The target is the ubiquitin-like protein NEDD8: MLIKVKTLTGKEIEIDIEPTDKVERIKERVEEKEGIPPQQQRLIYSGKQMNDEKTAADYKIQGGSVLHLVLALRGGEVLHCPTSLLLTL

The starting nanobody, numbered sequentially rather than by an antibody scheme: QVQLQESGGGLEQPGGSLRLSCATSGVTGTIAQEGWYRQAPGKQRELVATFLSEDLTFYADFVEGRFTISRDNAKNTVYLQMNGLRPEDTAVYYCHAIILYRSTRTLVQYWGQGTQVTVSS

Modelled complex:
């Protein structure tokens, strides 16, 4: 099913997922398109921060659903900026 | 040097209101993300609210519509309007920013020193 991820600049990307896909897999799909490593991603759906271990079905995500992406710098205070984010900021 | 300065904390009664301010200075890069975190004694620091733009803001579940994040671009100041305060909102509140430096291609996060919010009857 096709879903949309709205990035921190308001850009929307489409990704194809299955209801059984874990959130961590969704973050990998986002990395493929945006170059943001999964550990730097925080995904939000319907105002809720999504847990990596849960699935799309656990959050009742359907075709045409819109997820929101924000940054989560967990591994340190300084990070290399991915190319896609550099270009959109 | 980047400085984040919080103010507006204090003692309040349950159901009361406070407005926190975070003045940002010394920014030479591009601000990518701003927000508020809080830390209660013995607990881990947790996200309260994120500001990306006037139309793109996010809140932790526990906020339950009681807090509003906003920005005054002219003053380079981010606000957290806190209404309906509860004793469980008692914490040190930290302003947070992530800044992009194009010359080094790095994202750097910054924290304020924190402002205490205490809610008790």
């Amino acid at each position: 099913m096709l879903i949309k991820v709205k990035t921190l600049t308001g850009k929307e990307i489409e990704i194809d997922i299955e209801p059984t896909d874990k959130v961590e897999r969704i973050k990998e799909r986002v990395e493929e398109k945006e170059g943001i490593p999964p550990q730097q991603q925080r995904l939000i759906y319907s105002g809720k921060q999504m847990n990596d271990e849960k699935t799309a079905a656990d959050y009742k995500i359907q075709g045409g659903s819109v997820l929101h992406l924000v940054l989560a710098l967990r591994g340190g205070e300084v990070l290399h900026c991915p190319t896609s984010l550099l270009l959109t900021l | 040097q980047v400085q984040l300065q919080e103010s507006g904390g204090g003692l309040e009664q349950p159901g009361g209101s406070l407005r926190l301010s975070c003045a940002t200075s010394g920014v030479t890069g591009t601000i990518a993300q701003e927000g508020w975190y809080r830390q209660a004694p013995g607990k881990q620091r947790e996200l309260v609210a994120t500001f990306l733009s006037e139309d793109l803001t996010f809140y932790a579940d526990f906020v339950e519509g009681r807090f509003t994040i906003s920005r005054d671009n002219a003053k380079n100041t981010v606000y957290l309007q806190m209404n309906g305060l509860r004793p469980e909102d008692t914490a040190v509140y930290y302003c947070h920013a992530i800044i992009l430096y194009r010359s080094t291609r790095t994202l750097v996060q910054y924290w304020g020193q924190g402002t205490q919010v205490t809610v008790s009857s």

All structures and binding outcomes here come from prediction, and none has been measured.

## Design 1: Ile98Trp

Ile98, in the binder's CDR3, rests against target Leu71 and Leu73. Replacing it with tryptophan is predicted to diminish binding sharply, so the starting sequence remains the working design. No reliable complex emerges, possibly because the indole is too large for the space beside these leucines.

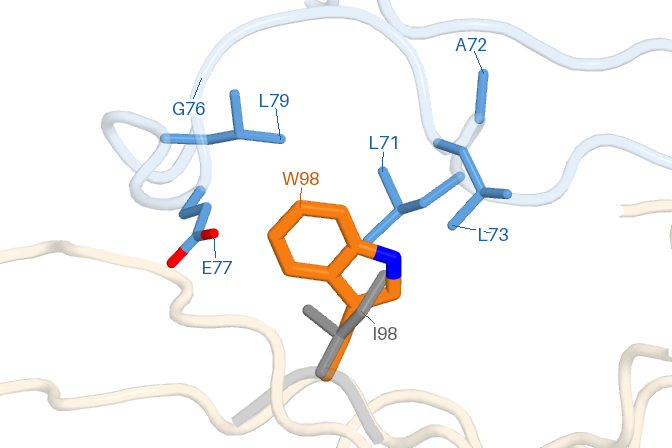
Ile98Trp near target Leu71 and Leu73, with the old side chain in gray, the new one in orange and target residues in blue. In every panel, a dashed line is a polar contact in that particular model; some don't hold up in repeat predictions, and the text doesn't count them.

## Design 2: Leu100Trp

Leu100Trp enlarges a CDR3 residue that touches target Cys81, Leu86 and Leu89. The design ranks far worse and cannot be placed on the target with confidence. Both side chains are hydrophobic, so size or shape is the likelier problem.

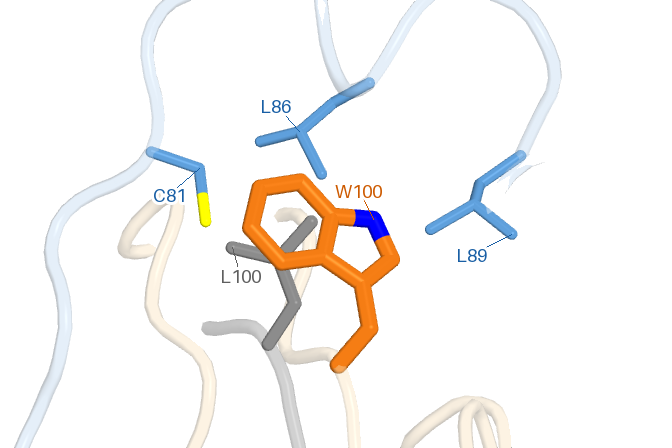
Leu100Trp beside target Cys81, Leu86 and Leu89.

## Design 3: Gln33Glu/Phe58Ile

Gln33Glu/Phe58Ile alters a CDR1 glutamine that hydrogen-bonds to the backbone of target Leu71 and a CDR2 ring that covers target Ile44, His68 and Val70. The calculation strongly disfavors the pair and finds no dependable binding mode. Glutamate lacks the amide's hydrogen-bond donor and isoleucine offers less surface, but their effects cannot be separated.

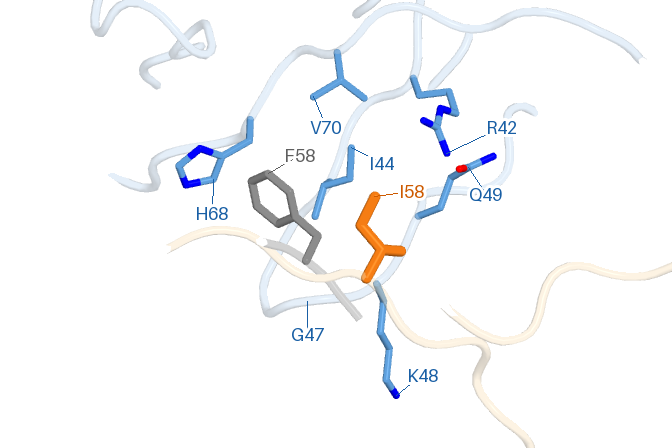
Phe58Ile among target residues including Ile44, His68 and Val70.

## Design 4: Arg105Lys/Leu107Ser

Arg105Lys/Leu107Ser changes two CDR3 residues whose backbones pair with target Cys81 and Leu79, respectively. Arg105 also hydrogen-bonds to target Thr83, while Leu107 leans on Cys81. The combination is predicted to be very damaging, leaving no trustworthy pose. Backbone pairing remains chemically possible, which suggests that one or both original side chains help hold the loop in place.

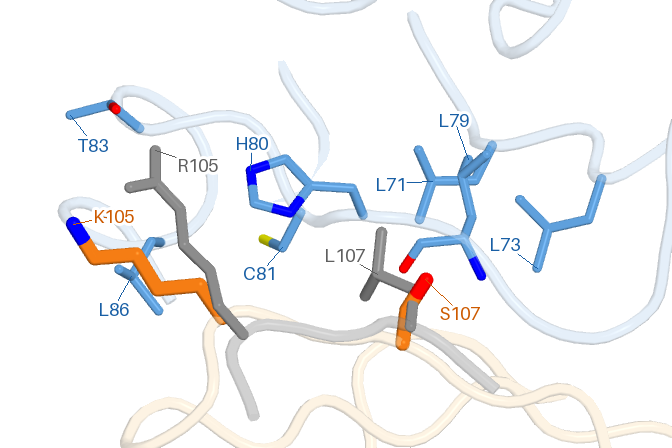
Arg105Lys/Leu107Ser laid onto the earlier pose, near target Leu79, His80, Cys81 and Thr83.

## Design 5: Leu52Trp/Leu100Asn

Leu52Trp/Leu100Asn replaces a CDR2 leucine touching target Leu8 and Val70, along with the CDR3 leucine touching target Cys81, Leu86 and Leu89. This design is predicted to bind far worse, and its position on the target is unresolved. Crowding at 52, a polar amide in nonpolar surroundings at 100, or both could be responsible.

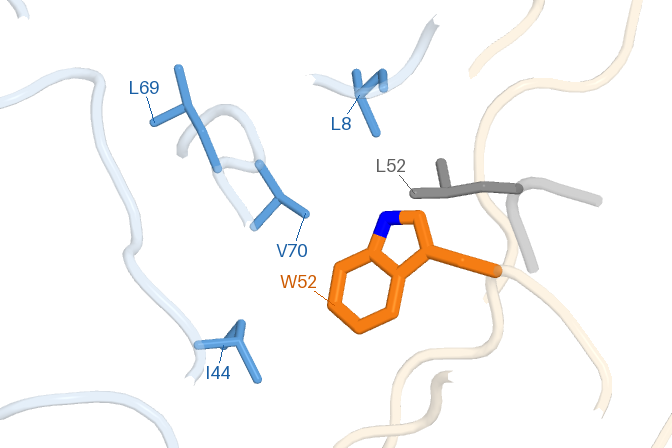
Leu52Trp near target Leu8, Ile44 and Val70.

## Design 6: Gln33Trp/Arg102Ser

Gln33Trp/Arg102Ser exchanges two residues that hydrogen-bond to the target backbone, Gln33 at Leu71 and Arg102 at Leu86 and Leu89. It ranks far worse than the working design, with no credible complex. A bulky indole and a short serine may be unable to reproduce those bonds, though neither is tested alone.

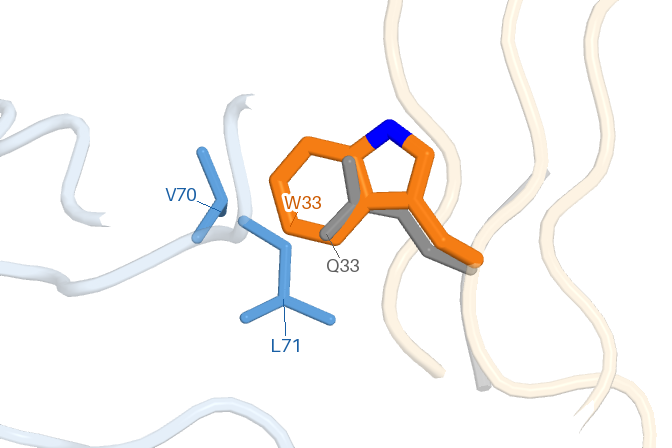
Gln33Trp laid onto the earlier pose, beside target Val70 and Leu71.

## Design 7: Phe58Val/Thr106Leu

Phe58Val/Thr106Leu shrinks the residue over target Ile44, His68 and Val70 and enlarges a CDR3 residue next to target Val78. The pair is predicted to boost binding and becomes the working design.

Val58 keeps Ile44 and His68, and Leu106 reaches target His80. Binder Gln33 and Thr50 now meet Val70, while binder Tyr37 meets target Arg42. Extra nonpolar surface at 106 or a resettling around 58 could explain the gain.

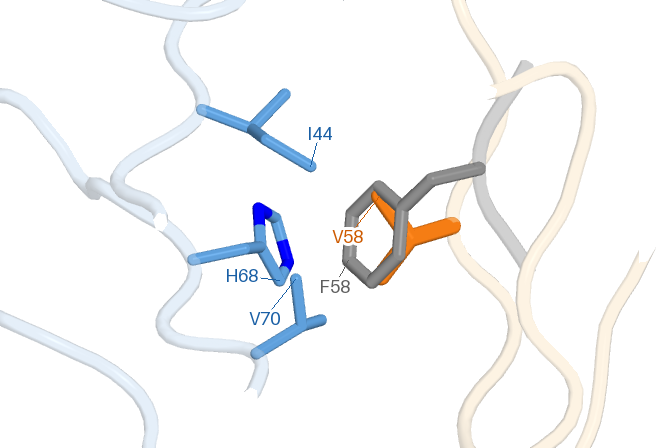
Phe58Val against target Ile44, His68 and Val70.

## Design 8: Leu100Val/Leu107Val

Leu100Val/Leu107Val shortens two CDR3 leucines, the first touching target Cys81, Leu86 and Leu89, the second target Leu79 and Cys81. Predicted binding is greatly diminished, and no convincing pose remains. Valine is still hydrophobic, so its shorter reach or its branching near the backbone may be at fault at either site.

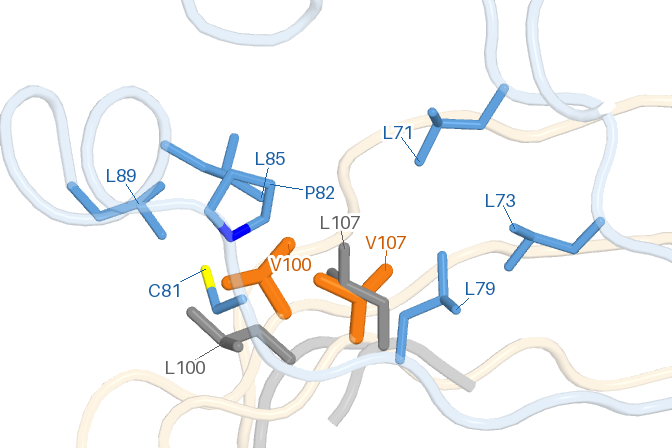
Leu100Val/Leu107Val near target Leu79, Cys81 and Leu89.

## Design 9: Leu100Met

Leu100Met puts an unbranched side chain where leucine meets target Cys81, Leu86 and Leu89. The substitution is favored by the calculation and is carried forward.

Methionine keeps the same partners, and its flexibility may let the loop settle differently. Contacts form between binder Leu56 and target Leu8 and between binder Leu107 and target Leu73, and binder Gln109 hydrogen-bonds to the backbone of target Gly76. Others lapse, including that of binder Leu106 with target His80.

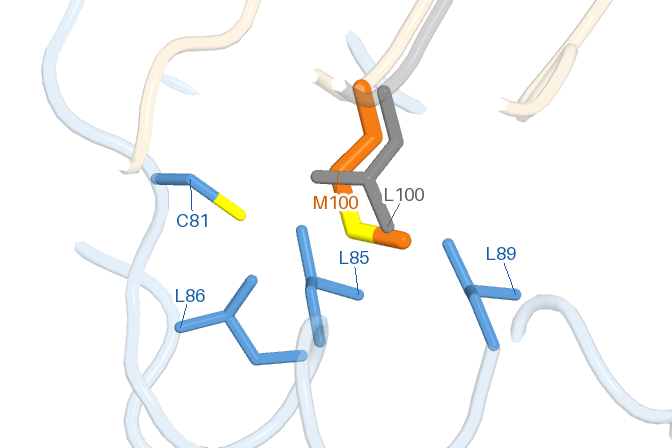
Leu100Met among target Cys81, Leu85, Leu86 and Leu89.

## Design 10: Val58Phe/Leu106Ile

Val58Phe/Leu106Ile restores the ring where valine touches target Ile44 and His68, and reshapes the leucine now lying on target Val78. The design ranks far worse and is set aside.

Phe58 regains target Val70 and Ile106 keeps Val78. Binder Gln33 loses Val70, and binder Leu47 replaces Tyr37 against target Arg42. These modest exchanges do not explain so large a drop.

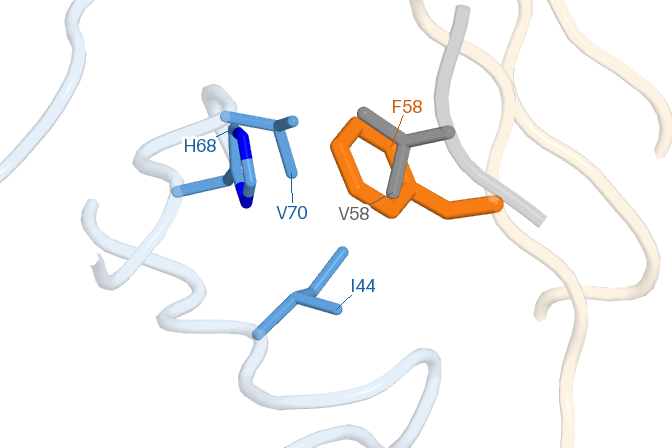
Val58Phe beside target Ile44, His68 and Val70.

## Design 11: Thr57Ala/Val58Phe

Thr57Ala/Val58Phe trims a CDR2 threonine with no persistent target contact and again replaces the valine on target Ile44 and His68. The pair is predicted to be advantageous and gives the new working design.

The pose shifts, with Phe58 lying across target Ile44, Gly47, Lys48 and Gln49. Binder Leu52 moves from target Leu8 to Ile44, and binder Phe51 takes up Leu8. Ala57 still has no steady partner, so any contribution is probably indirect, perhaps letting CDR2 present the ring differently.

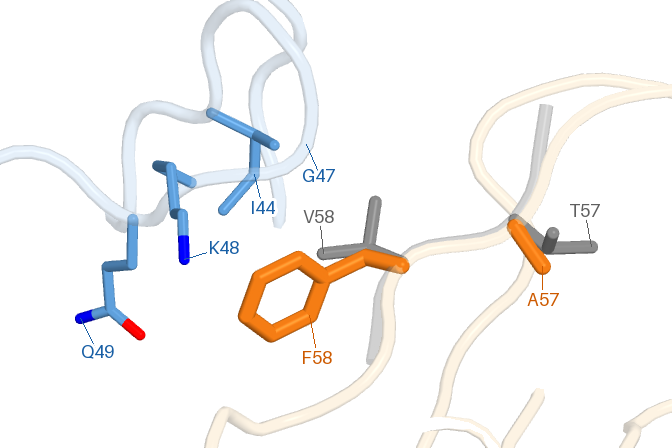
Thr57Ala/Val58Phe, with the old binder laid onto the new pose, near target Ile44, Gly47, Lys48 and Gln49.

## Design 12: Leu106Ile

Leu106Ile, now on its own, changes a residue that contacts target Val78 and His80 in the shifted pose. It is predicted to be tolerated without gain, and leucine stays. Isoleucine touches the same residues, suggesting that either isomer serves here and that the drop in design 10 depended on context.

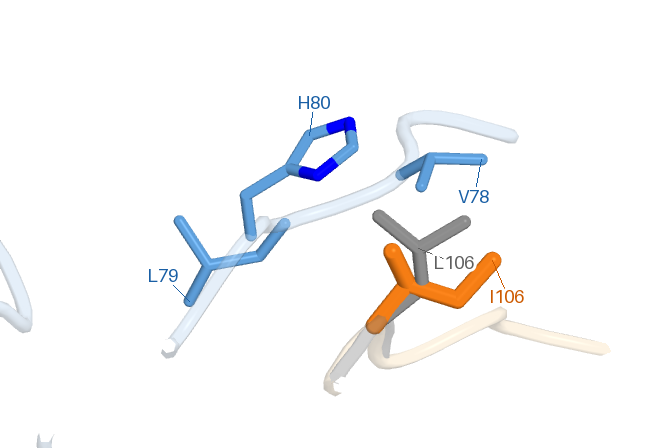
Leu106Ile alongside target Val78, Leu79 and His80.

## Design 13: Leu56Val

Leu56Val shortens a CDR2 side chain that rests on target His68. The design is predicted to bind worse. Valine makes no lasting target contact, probably for lack of reach. The losses also extend elsewhere, including the contacts of binder Phe51 with target Leu8 and binder Met100 with target Leu87.

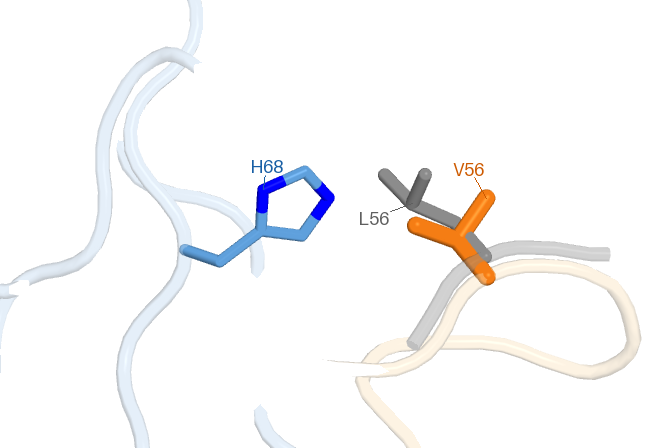
Leu56Val with target His68.

## Design 14: Gln33Met/Leu52Tyr

Gln33Met/Leu52Tyr replaces the glutamine that touches target Val70 and bonds to the Leu71 backbone, together with the leucine on target Ile44 and His68. The pair is heavily disfavored by the calculation, which yields no reliable arrangement. Methionine cannot supply the amide's hydrogen bond and tyrosine may crowd its site, and either could account for the result.

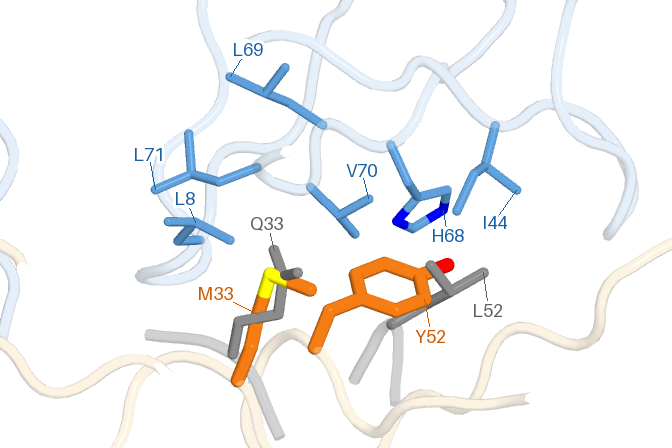
Gln33Met/Leu52Tyr near target Ile44, His68, Val70 and Leu71.

## Design 15: Met100Leu

Met100Leu returns the starting residue to a position where methionine now touches target Leu87 and Thr88. The design ranks about the same, and methionine is retained. Leucine contacts only Leu87, which appears to be enough. The earlier advantage of methionine may have been specific to the previous pose.

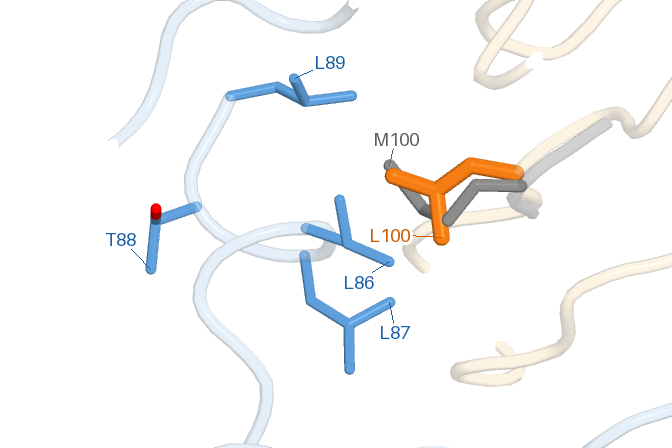
Met100Leu beside target Leu86, Leu87, Thr88 and Leu89.

## Design 16: Thr104Ser

Thr104Ser removes a methyl group from a CDR3 residue that only grazes target His80. Predicted binding is essentially unchanged, and the working design keeps threonine. Serine is just as marginal at the interface, so the methyl group probably contributes little.

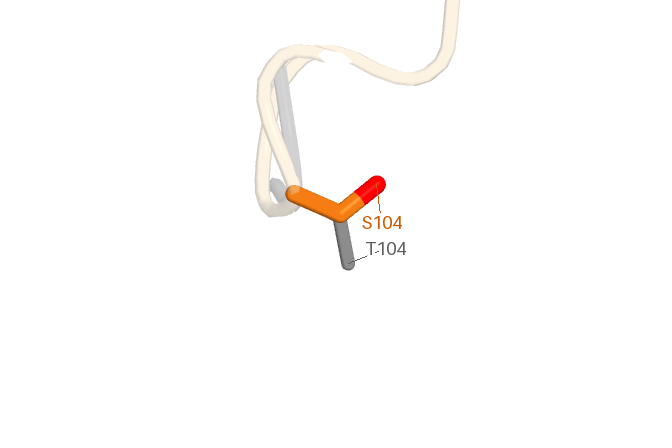
Thr104Ser, with no target residue close enough to be drawn.

## Design 17: Leu52Ile

Leu52Ile moves the branch point of the side chain that lies on target Ile44 and His68. The design ranks worse. Ile52 keeps His68 and adds a hydrogen bond to it through the binder backbone, but no longer reaches Ile44, and binder Arg105 loses target Pro82. The new bond apparently does not compensate for the lost nonpolar contact.

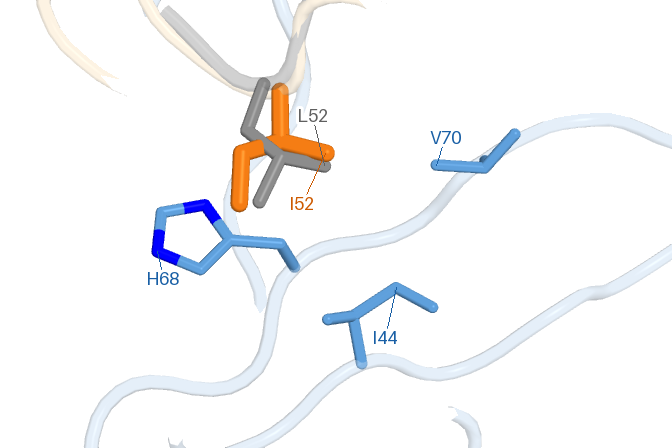
Leu52Ile near target Ile44, His68 and Val70.

## Design 18: Gln33Leu

Gln33Leu puts a nonpolar side chain of similar size where glutamine touches target Val70 and Leu71 and hydrogen-bonds to the latter's backbone. It is predicted to be severely damaging, and no well-defined complex forms. This isolated change points to the amide's hydrogen bond as important, consistent with the paired designs carrying glutamate, tryptophan or methionine here.

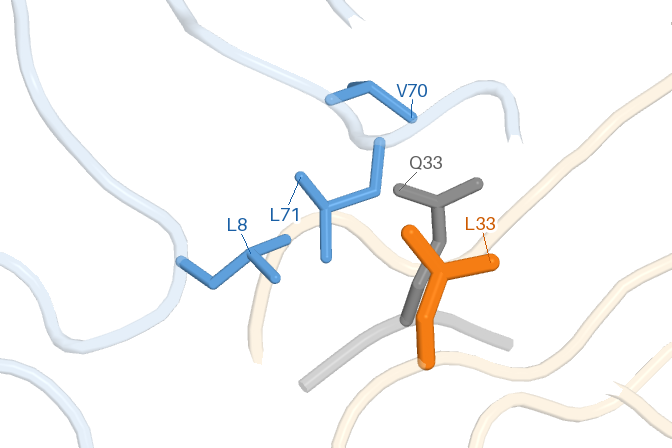
Gln33Leu beside target Leu8, Val70 and Leu71.

## Design 19: Thr30Tyr/Phe58His

Thr30Tyr/Phe58His enlarges a CDR1 residue that brushes target Thr9 and Leu89, and swaps the ring spanning target Ile44 and Gly47 to Gln49 for a more polar one. The pair is predicted to diminish binding.

Tyr30 engages Thr9 and Leu89 more fully, but His58 keeps only Ile44 and Lys48. Binder Phe51 and Met100 also lose target Leu8 and Leu87, respectively. These losses may outweigh the gain, although neither substitution can be blamed alone.

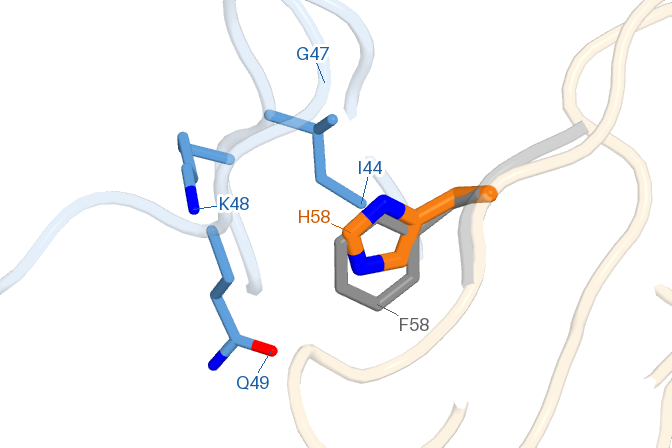
Phe58His near target Ile44, Gly47, Lys48 and Gln49.

## The resulting design

The best design overall is design 11: QVQLQESGGGLEQPGGSLRLSCATSGVTGTIAQEGWYRQAPGKQRELVATFLSEDLAFYADFVEGRFTISRDNAKNTVYLQMNGLRPEDTAVYYCHAIIMYRSTRLLVQYWGQGTQVTVSS

It differs from the start by Thr57Ala/Leu100Met/Thr106Leu, with position 58 back at phenylalanine. It ranks far better than the starting nanobody, and its interface is predicted with moderate confidence.

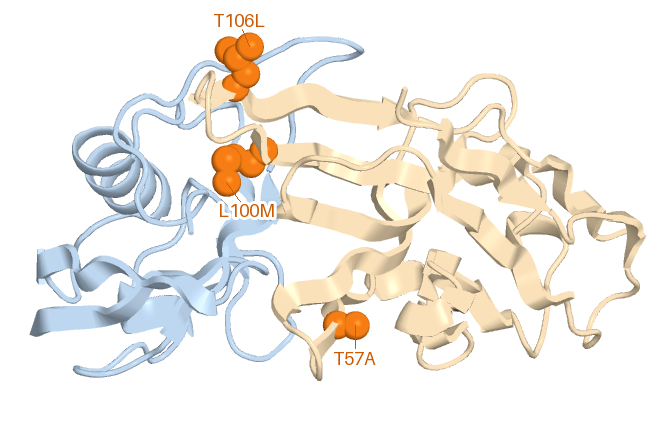
The whole final complex, with the target in pale blue, the binder in pale orange and the side chains that differ from the start as orange spheres.

Against NEDD8, the predictions favor a binder that covers the target's hydrophobic Leu8, Ile44 and Val70 surface and neighboring His68 with CDR2. Leucine is preferred at binder positions 52 and 56, and phenylalanine at 58 when accompanied by Ala57. Binder Gln33 supplies a hydrogen bond to the target Leu71 backbone, and framework Asp61 adds a salt bridge to target Lys48, though it was never varied.

In CDR3, the favored arrangement pairs the backbones of Arg105 and Leu107 with target Cys81 and Leu79. Medium-sized nonpolar side chains support it: isoleucine at 98, methionine or leucine at 100, and leucine or isoleucine at 106.

The predictions argue against replacing Gln33, placing tryptophan at 98 or 100, and using isoleucine at 52 or valine at 56. Aromatic residues at 52 and smaller ones at 107 are also suspect, though they appear only in paired substitutions. Preferences at 58 and 100 seem to depend on the pose and deserve rechecking whenever it shifts.